# Nanobody substitutions against the RimO TRAM domain

The target is the TRAM domain of RimO, the ribosomal protein uS12 methylthiotransferase, from Bradyrhizobium sp. The site spans several β-strands and their loops, combining aromatic and aliphatic side chains with an acidic loop. The binder is a 126-residue nanobody.

Target sequence: KRKVGTRQQIIIDEVGPTVAKGRSKADAPEIDGAVYLSSRRPLRAGEIVTAKIERADEYDLHGTVAG

Starting nanobody: EVQLVESGGGLVQAGDSLRLSCTASGRLSDIFAVAWFRQAPGKEREFVSVIKILGGRTDYADSVRGRFSISADSAKNTVYLQMNSLKPEDTAVYYCAVNFNHMPYSVRDESEYDHWGQGTQVTVSS

The two are predicted to dock like this:
Amino acid sequence: KRKVGTRQQIIIDEVGPTVAKGRSKADAPEIDGAVYLSSRRPLRAGEIVTAKIERADEYDLHGTVAG
Amino acid sequence: EVQLVESGGGLVQAGDSLRLSCTASGRLSDIFAVAWFRQAPGKEREFVSVIKILGGRTDYADSVRGRFSISADSAKNTVYLQMNSLKPEDTAVYYCAVNFNHMPYSVRDESEYDHWGQGTQVTVSS
Repeated sequence: KRKVGTRQQIIIDEVGPTVAKGRSKADAPEIDGAVYLSSRRPLRAGEIVTAKIERADEYDLHGTVAG
Repeated sequence: EVQLVESGGGLVQAGDSLRLSCTASGRLSDIFAVAWFRQAPGKEREFVSVIKILGGRTDYADSVRGRFSISADSAKNTVYLQMNSLKPEDTAVYYCAVNFNHMPYSVRDESEYDHWGQGTQVTVSS
């Protein structure tokens, strides 16, 4: 199941200095793993954002928060 | 610039345990992933284990799964590799490496890692 190139609603679980970690709101999260996001704006745990999924590694997705 | 210092290597007998440490000069929270690789004499460097700093997800090479355990202590800027039930085939120089890129294609591929320690020798005699 390739989600790369899609936009997904991501629930933010944890925020680090340069990336945030979350999970997809719509999908079965255990199959797709976590989603790591970069953002131009500060994020908060519990926030729901729209993100473009740009890459996948062996276990997790990576992307960027859309506006 | 980050600098990495490995420690904890040595000579041990088969079945023994060792704990390797990798201490970073910068904060671990600025690093996406820390991995251990190893290289035996005359062989290519191979992936051993990785931890993603945010969230703590870990992975292991099949040859060490169940025997090695990776962890991080952000307060000490240190990643540990606990190596149990060591075998002669675990003999190698062990390197820690860091990846600042949050969009890797693979966390197991050594080309994804930006900075490397100088290595620590682990020797397991039969």

Numbering is sequential along each chain and follows no antibody scheme. All structures and binding changes described here are computed, not measured. Each mutant is built on the running best and compared with it.

## 1. R27W

Binder Arg27, in CDR1, only grazes target Pro17. The mutant scores level with the starting design. Trp27 finds no lasting contact, and binder His102 loses touch with target Ser38. Position 27 probably lies too far out for a large ring to help.

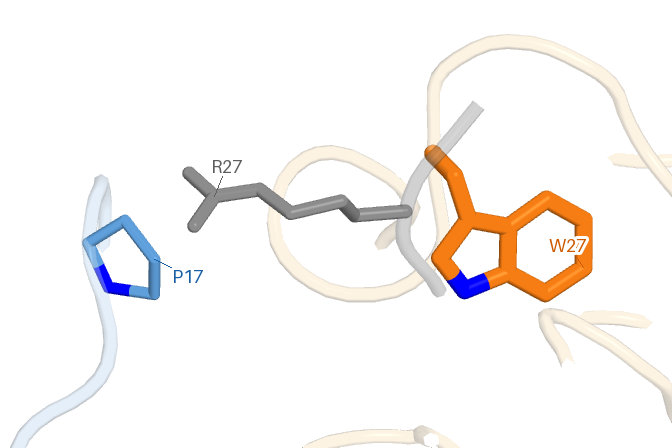
R27W beside target Pro17, with the old side chain gray, the new one orange and target residues blue. The close-ups each come from a single predicted structure, whose polar contacts are dashed; the description keeps to bonds found in a majority of the models.

## 2. S29I

Binder Ser29, also in CDR1, rests against target Pro17. Predicted binding is essentially unchanged. Ile29 keeps that contact, while binder His102 loses its hydrogen bond to target Ser38. The added hydrocarbon apparently finds little more to bury.

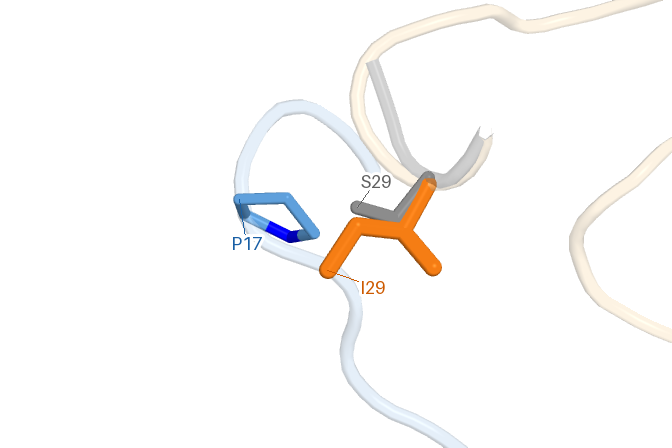
S29I beside target Pro17.

## 3. H102W

In CDR3, binder His102 contacts target Val19, hydrogen-bonds to Ser38 and makes a backbone hydrogen bond with His62. The substitution is computed to be neutral. Trp102 loses the Ser38 bond, retains the rest and reaches target Gly63, while binder Arg57 gains a salt bridge to target Asp32. These changes may cancel.

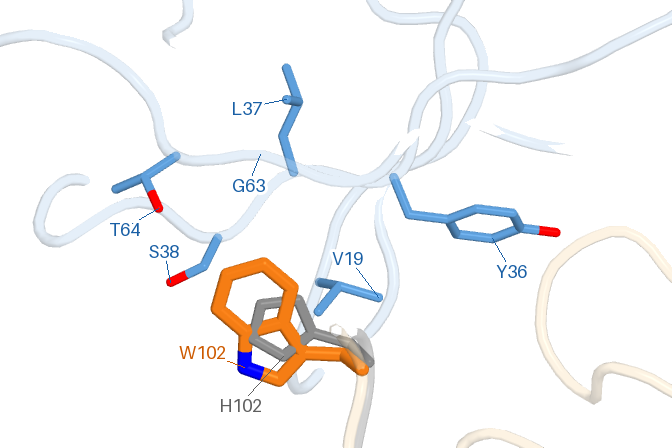
H102W among target Val19, Tyr36, Ser38 and Gly63.

## 4. R57F/M103N

Binder Arg57, in CDR2, lies against target Tyr59 and forms a salt bridge with Asp60. Binder Met103, in CDR3, contacts target Glu54, Arg55, His62 and Gly63, with a backbone hydrogen bond to Arg55. The pair is predicted to destabilize the complex. No reliable binding pose emerges. Losing either the salt bridge or methionine's nonpolar packing could be responsible.

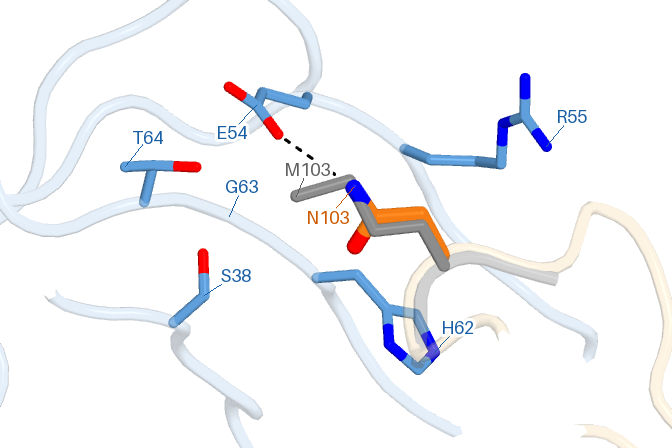
M103N near target Glu54, Arg55, His62 and Gly63.

## 5. G55V

Binder Gly55, in CDR2, just brushes target Glu14 and Lys21. The mutant scores below the running best. It cannot be placed on the target with confidence, perhaps because the loop needs glycine's small size or backbone freedom.

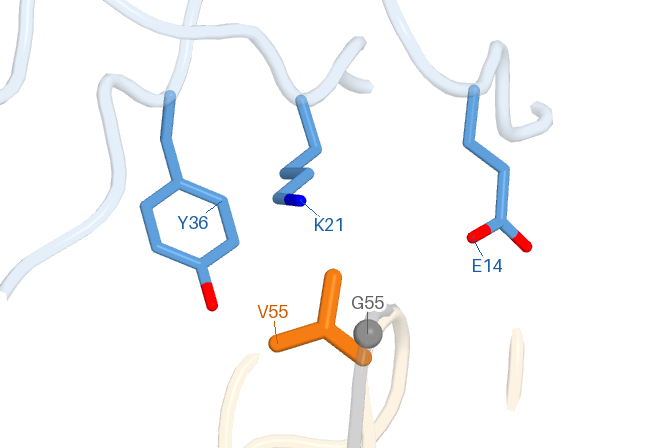
G55V near target Glu14, Lys21 and Tyr36.

## 6. D59M

Binder Asp59, in CDR2, packs against and hydrogen-bonds to target Tyr59. The mutant is predicted to bind about as tightly as before. Met59 keeps the packing without the bond. Binder Pro104 and Val107 reach target Asp57, and binder Arg108 bonds to target Tyr59 as binder Arg57 leaves it. Removing the charge at position 59 seems insufficient by itself.

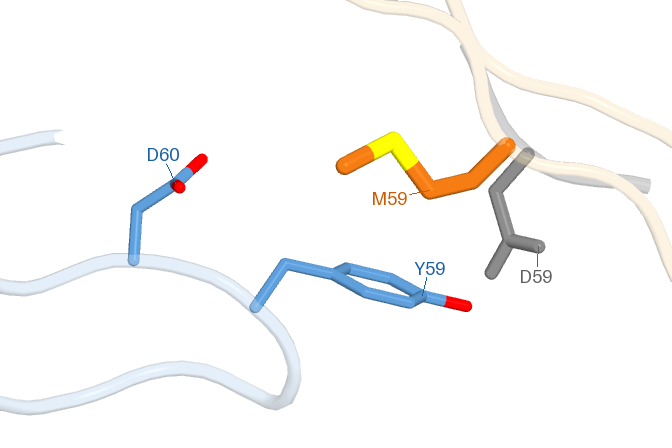
D59M beside target Tyr59 and Asp60.

## 7. S29L

Leucine replaces binder Ser29, which touches target Pro17. Predicted binding again holds steady. Leu29 meets only the same proline, suggesting, as isoleucine does, that this edge tolerates hydrophobic bulk without rewarding it.

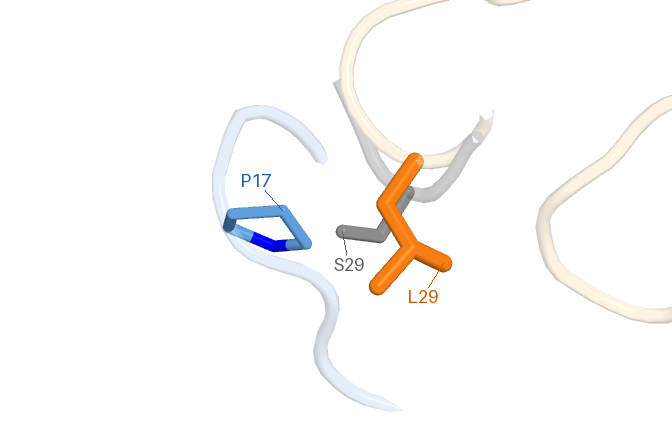
S29L beside target Pro17.

## 8. G55L

Leucine replaces binder Gly55, at the fringe of target Glu14 and Lys21. The substitution is computed to be unfavorable. As with valine, the pose is uncertain. Leucine is not β-branched, so the difficulty probably lies in added bulk or in losing glycine's flexibility.

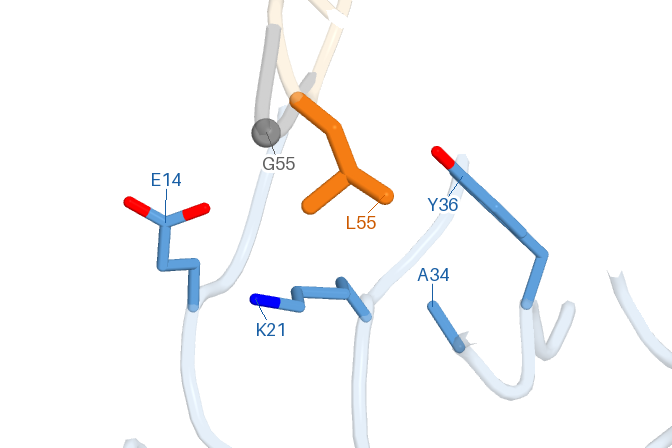
G55L near target Glu14, Lys21, Ala34 and Tyr36.

## 9. D59Y

Tyrosine replaces binder Asp59, a hydrogen-bond partner of target Tyr59. The mutant is predicted to bind far more tightly and becomes the running best. The new ring packs against target Tyr59 and hydrogen-bonds to target Asp60. Binder Arg57 shifts its packing to target Lys21 and Ala34, and binder Leu54 gains target Val15 but loses its backbone bond to Tyr36. Tyrosine likely suits this spot by pairing an aromatic face with a hydroxyl that reaches the carboxylate, which methionine cannot offer.

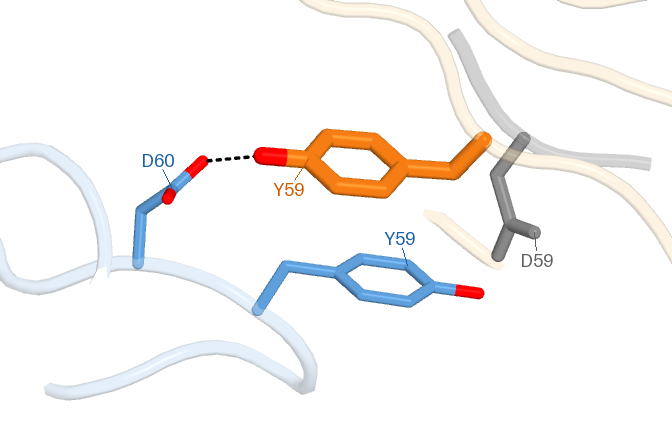
D59Y beside target Tyr59 and Asp60.

## 10. Y59S

Serine replaces the binder's new Tyr59, which engages target Tyr59 and Asp60. The substitution is predicted to diminish binding sharply. Ser59 touches and hydrogen-bonds to target Tyr59, much as aspartate does, but misses Asp60. Binder Arg108 also stops packing against target Tyr59. A hydroxyl apparently needs the ring's reach and surface to help here.

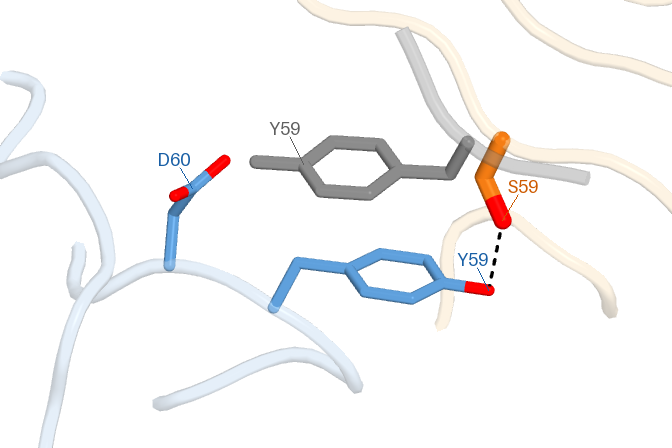
Y59S beside target Tyr59 and Asp60.

## 11. S106N

Binder Ser106, in CDR3, hydrogen-bonds to target Glu58. The mutant is predicted to bind more weakly. Asn106 loses the bond and only skims target Asp57 and Glu58. Its longer amide probably cannot take up the position of the short hydroxyl.

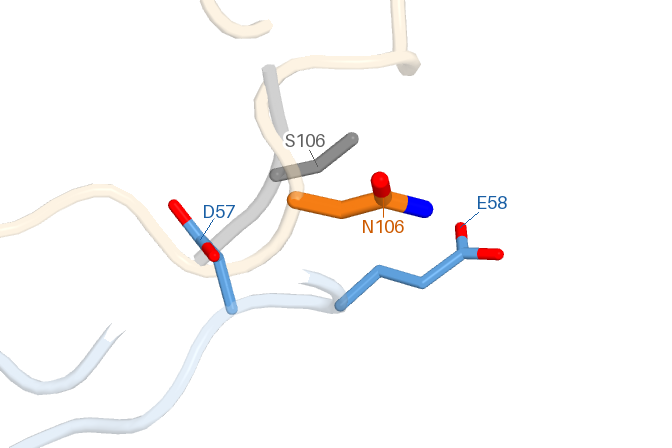
S106N near target Asp57 and Glu58.

## 12. F32Y/M103I

Binder Phe32, in CDR1, packs against target Tyr36 and His62, while binder Met103 lies along target Glu54, Arg55, His62 and Gly63. The mutant scores far below the running best. Tyr32 adds a hydrogen bond to target His62. Ile103 retains target Arg55 and His62 but loses Glu54 and Gly63. Shorter reach at position 103 may contribute, though this mutant alone cannot apportion the loss.

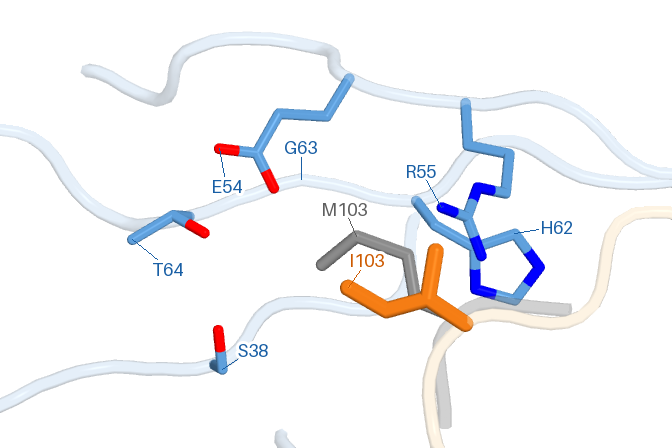
M103I near target Glu54, Arg55, His62 and Gly63.

## 13. F32Y

Here only binder Phe32, against target Tyr36 and His62, changes. The substitution is predicted to destabilize the complex, though less than the double mutant does. Tyr32 keeps both partners and hydrogen-bonds to His62, a gain that may not repay the cost of burying a hydroxyl. The comparison suggests that M103I adds a penalty of its own, at least alongside Tyr32.

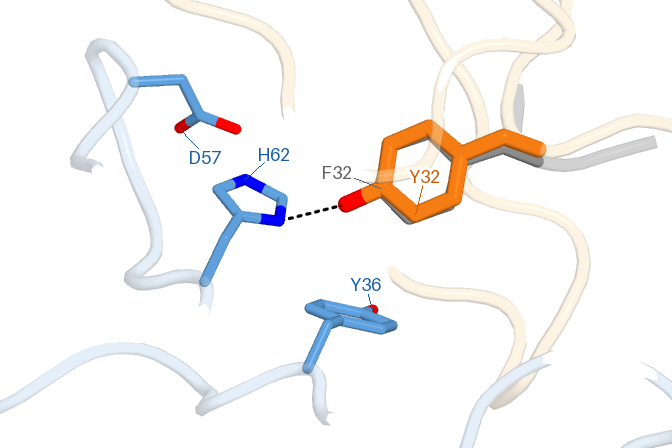
F32Y near target Tyr36, Asp57 and His62.

## 14. R57E/S106T

Binder Arg57 now touches target Lys21 and Ala34 and forms a salt bridge with Asp60, while binder Ser106 bonds to target Glu58. The pair is predicted to boost binding, and both substitutions enter the running best. Glu57 forms a salt bridge with target Lys21 instead, and Thr106 preserves the Glu58 bond. Placing an acid beside the lysine is a plausible benefit, but neither substitution is tested alone.

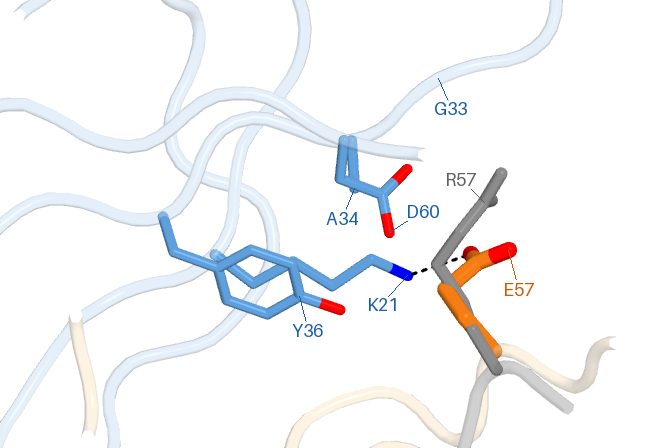
R57E near target Lys21, Ala34, Tyr36 and Asp60.

## 15. I53L

Binder Ile53, in CDR2, has no persistent contact with the target. The substitution is computed to be favorable and is carried forward. Leu53 also stays clear of the target, but binder Asp30 gains a hydrogen bond to target Thr18. The effect is probably indirect, perhaps through repacking that shifts CDR1.

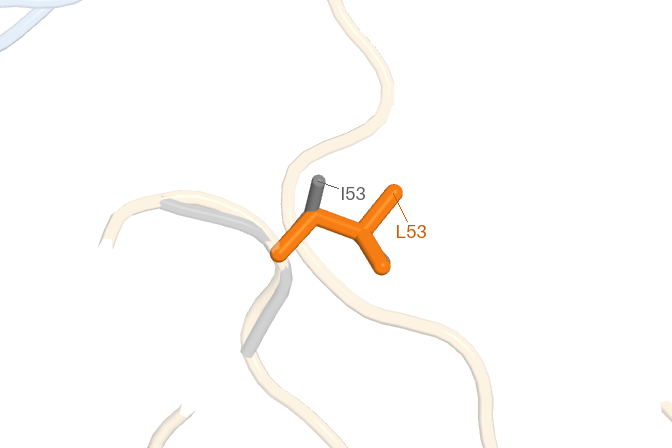
I53L, with no target residue close enough to be drawn.

## 16. P104V

Binder Pro104, in CDR3, sits against target His62. The mutant is predicted to bind much more weakly. Val104 contacts target Asp57 instead, and binder Asp30 and His102 both lose target Thr18. Proline may hold the loop in a shape that supports these more distant contacts.

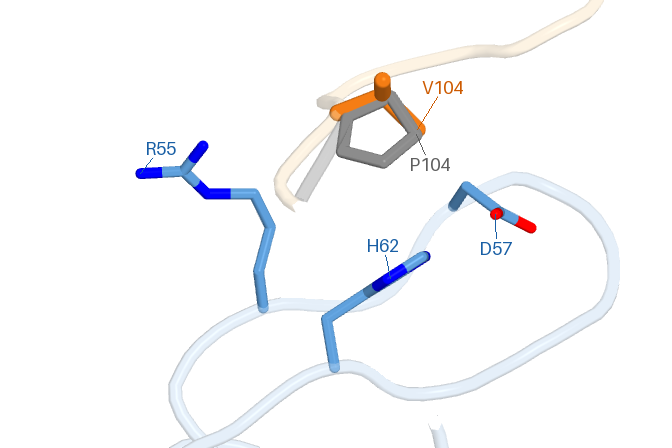
P104V near target Arg55, Asp57 and His62.

## Final design and target preferences

The overall best, I53L/R57E/D59Y/S106T, scores far above the starting design and has a confidently predicted interface.

Final sequence: EVQLVESGGGLVQAGDSLRLSCTASGRLSDIFAVAWFRQAPGKEREFVSVIKLLGGETYYADSVRGRFSISADSAKNTVYLQMNSLKPEDTAVYYCAVNFNHMPYTVRDESEYDHWGQGTQVTVSS

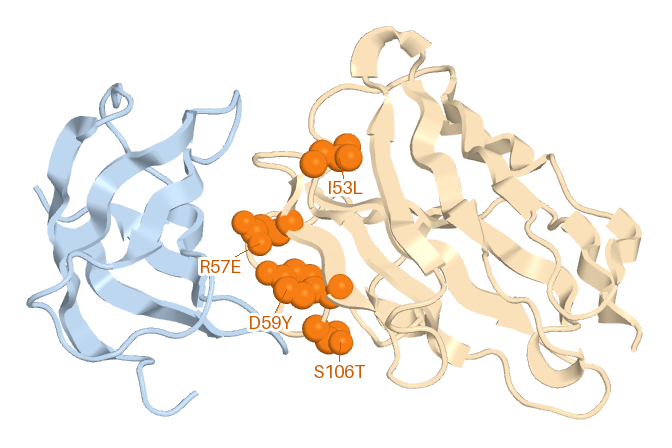
The final complex, with the target pale blue, the binder pale orange and side chains that differ from the start as orange spheres.

At the target's acidic loop, the predictions favor tyrosine at binder position 59, meeting target Tyr59 and Asp60, and a short hydroxyl side chain at 106, bonding to target Glu58. Binder Lys52 forms salt bridges with target Asp57 and Asp60, and binder Val107 and Arg108 make backbone bonds with Glu58, although these positions are untested.

Across the strands, the predictions favor binder Phe32 against target Tyr36 and His62, with Pro104 and probably Met103 also meeting His62. Binder Leu54, also untested, covers target Val19 and its neighbors. Binder Glu57, facing target Lys21, is favored in combination with Thr106, and Leu53 appears to help from behind the interface.

Extra bulk at binder positions 27, 29 and 102 brings no computed gain. The predictions argue against valine or leucine in place of Gly55, tyrosine at 32, small polar residues at 59, asparagine at 106 and valine in place of Pro104.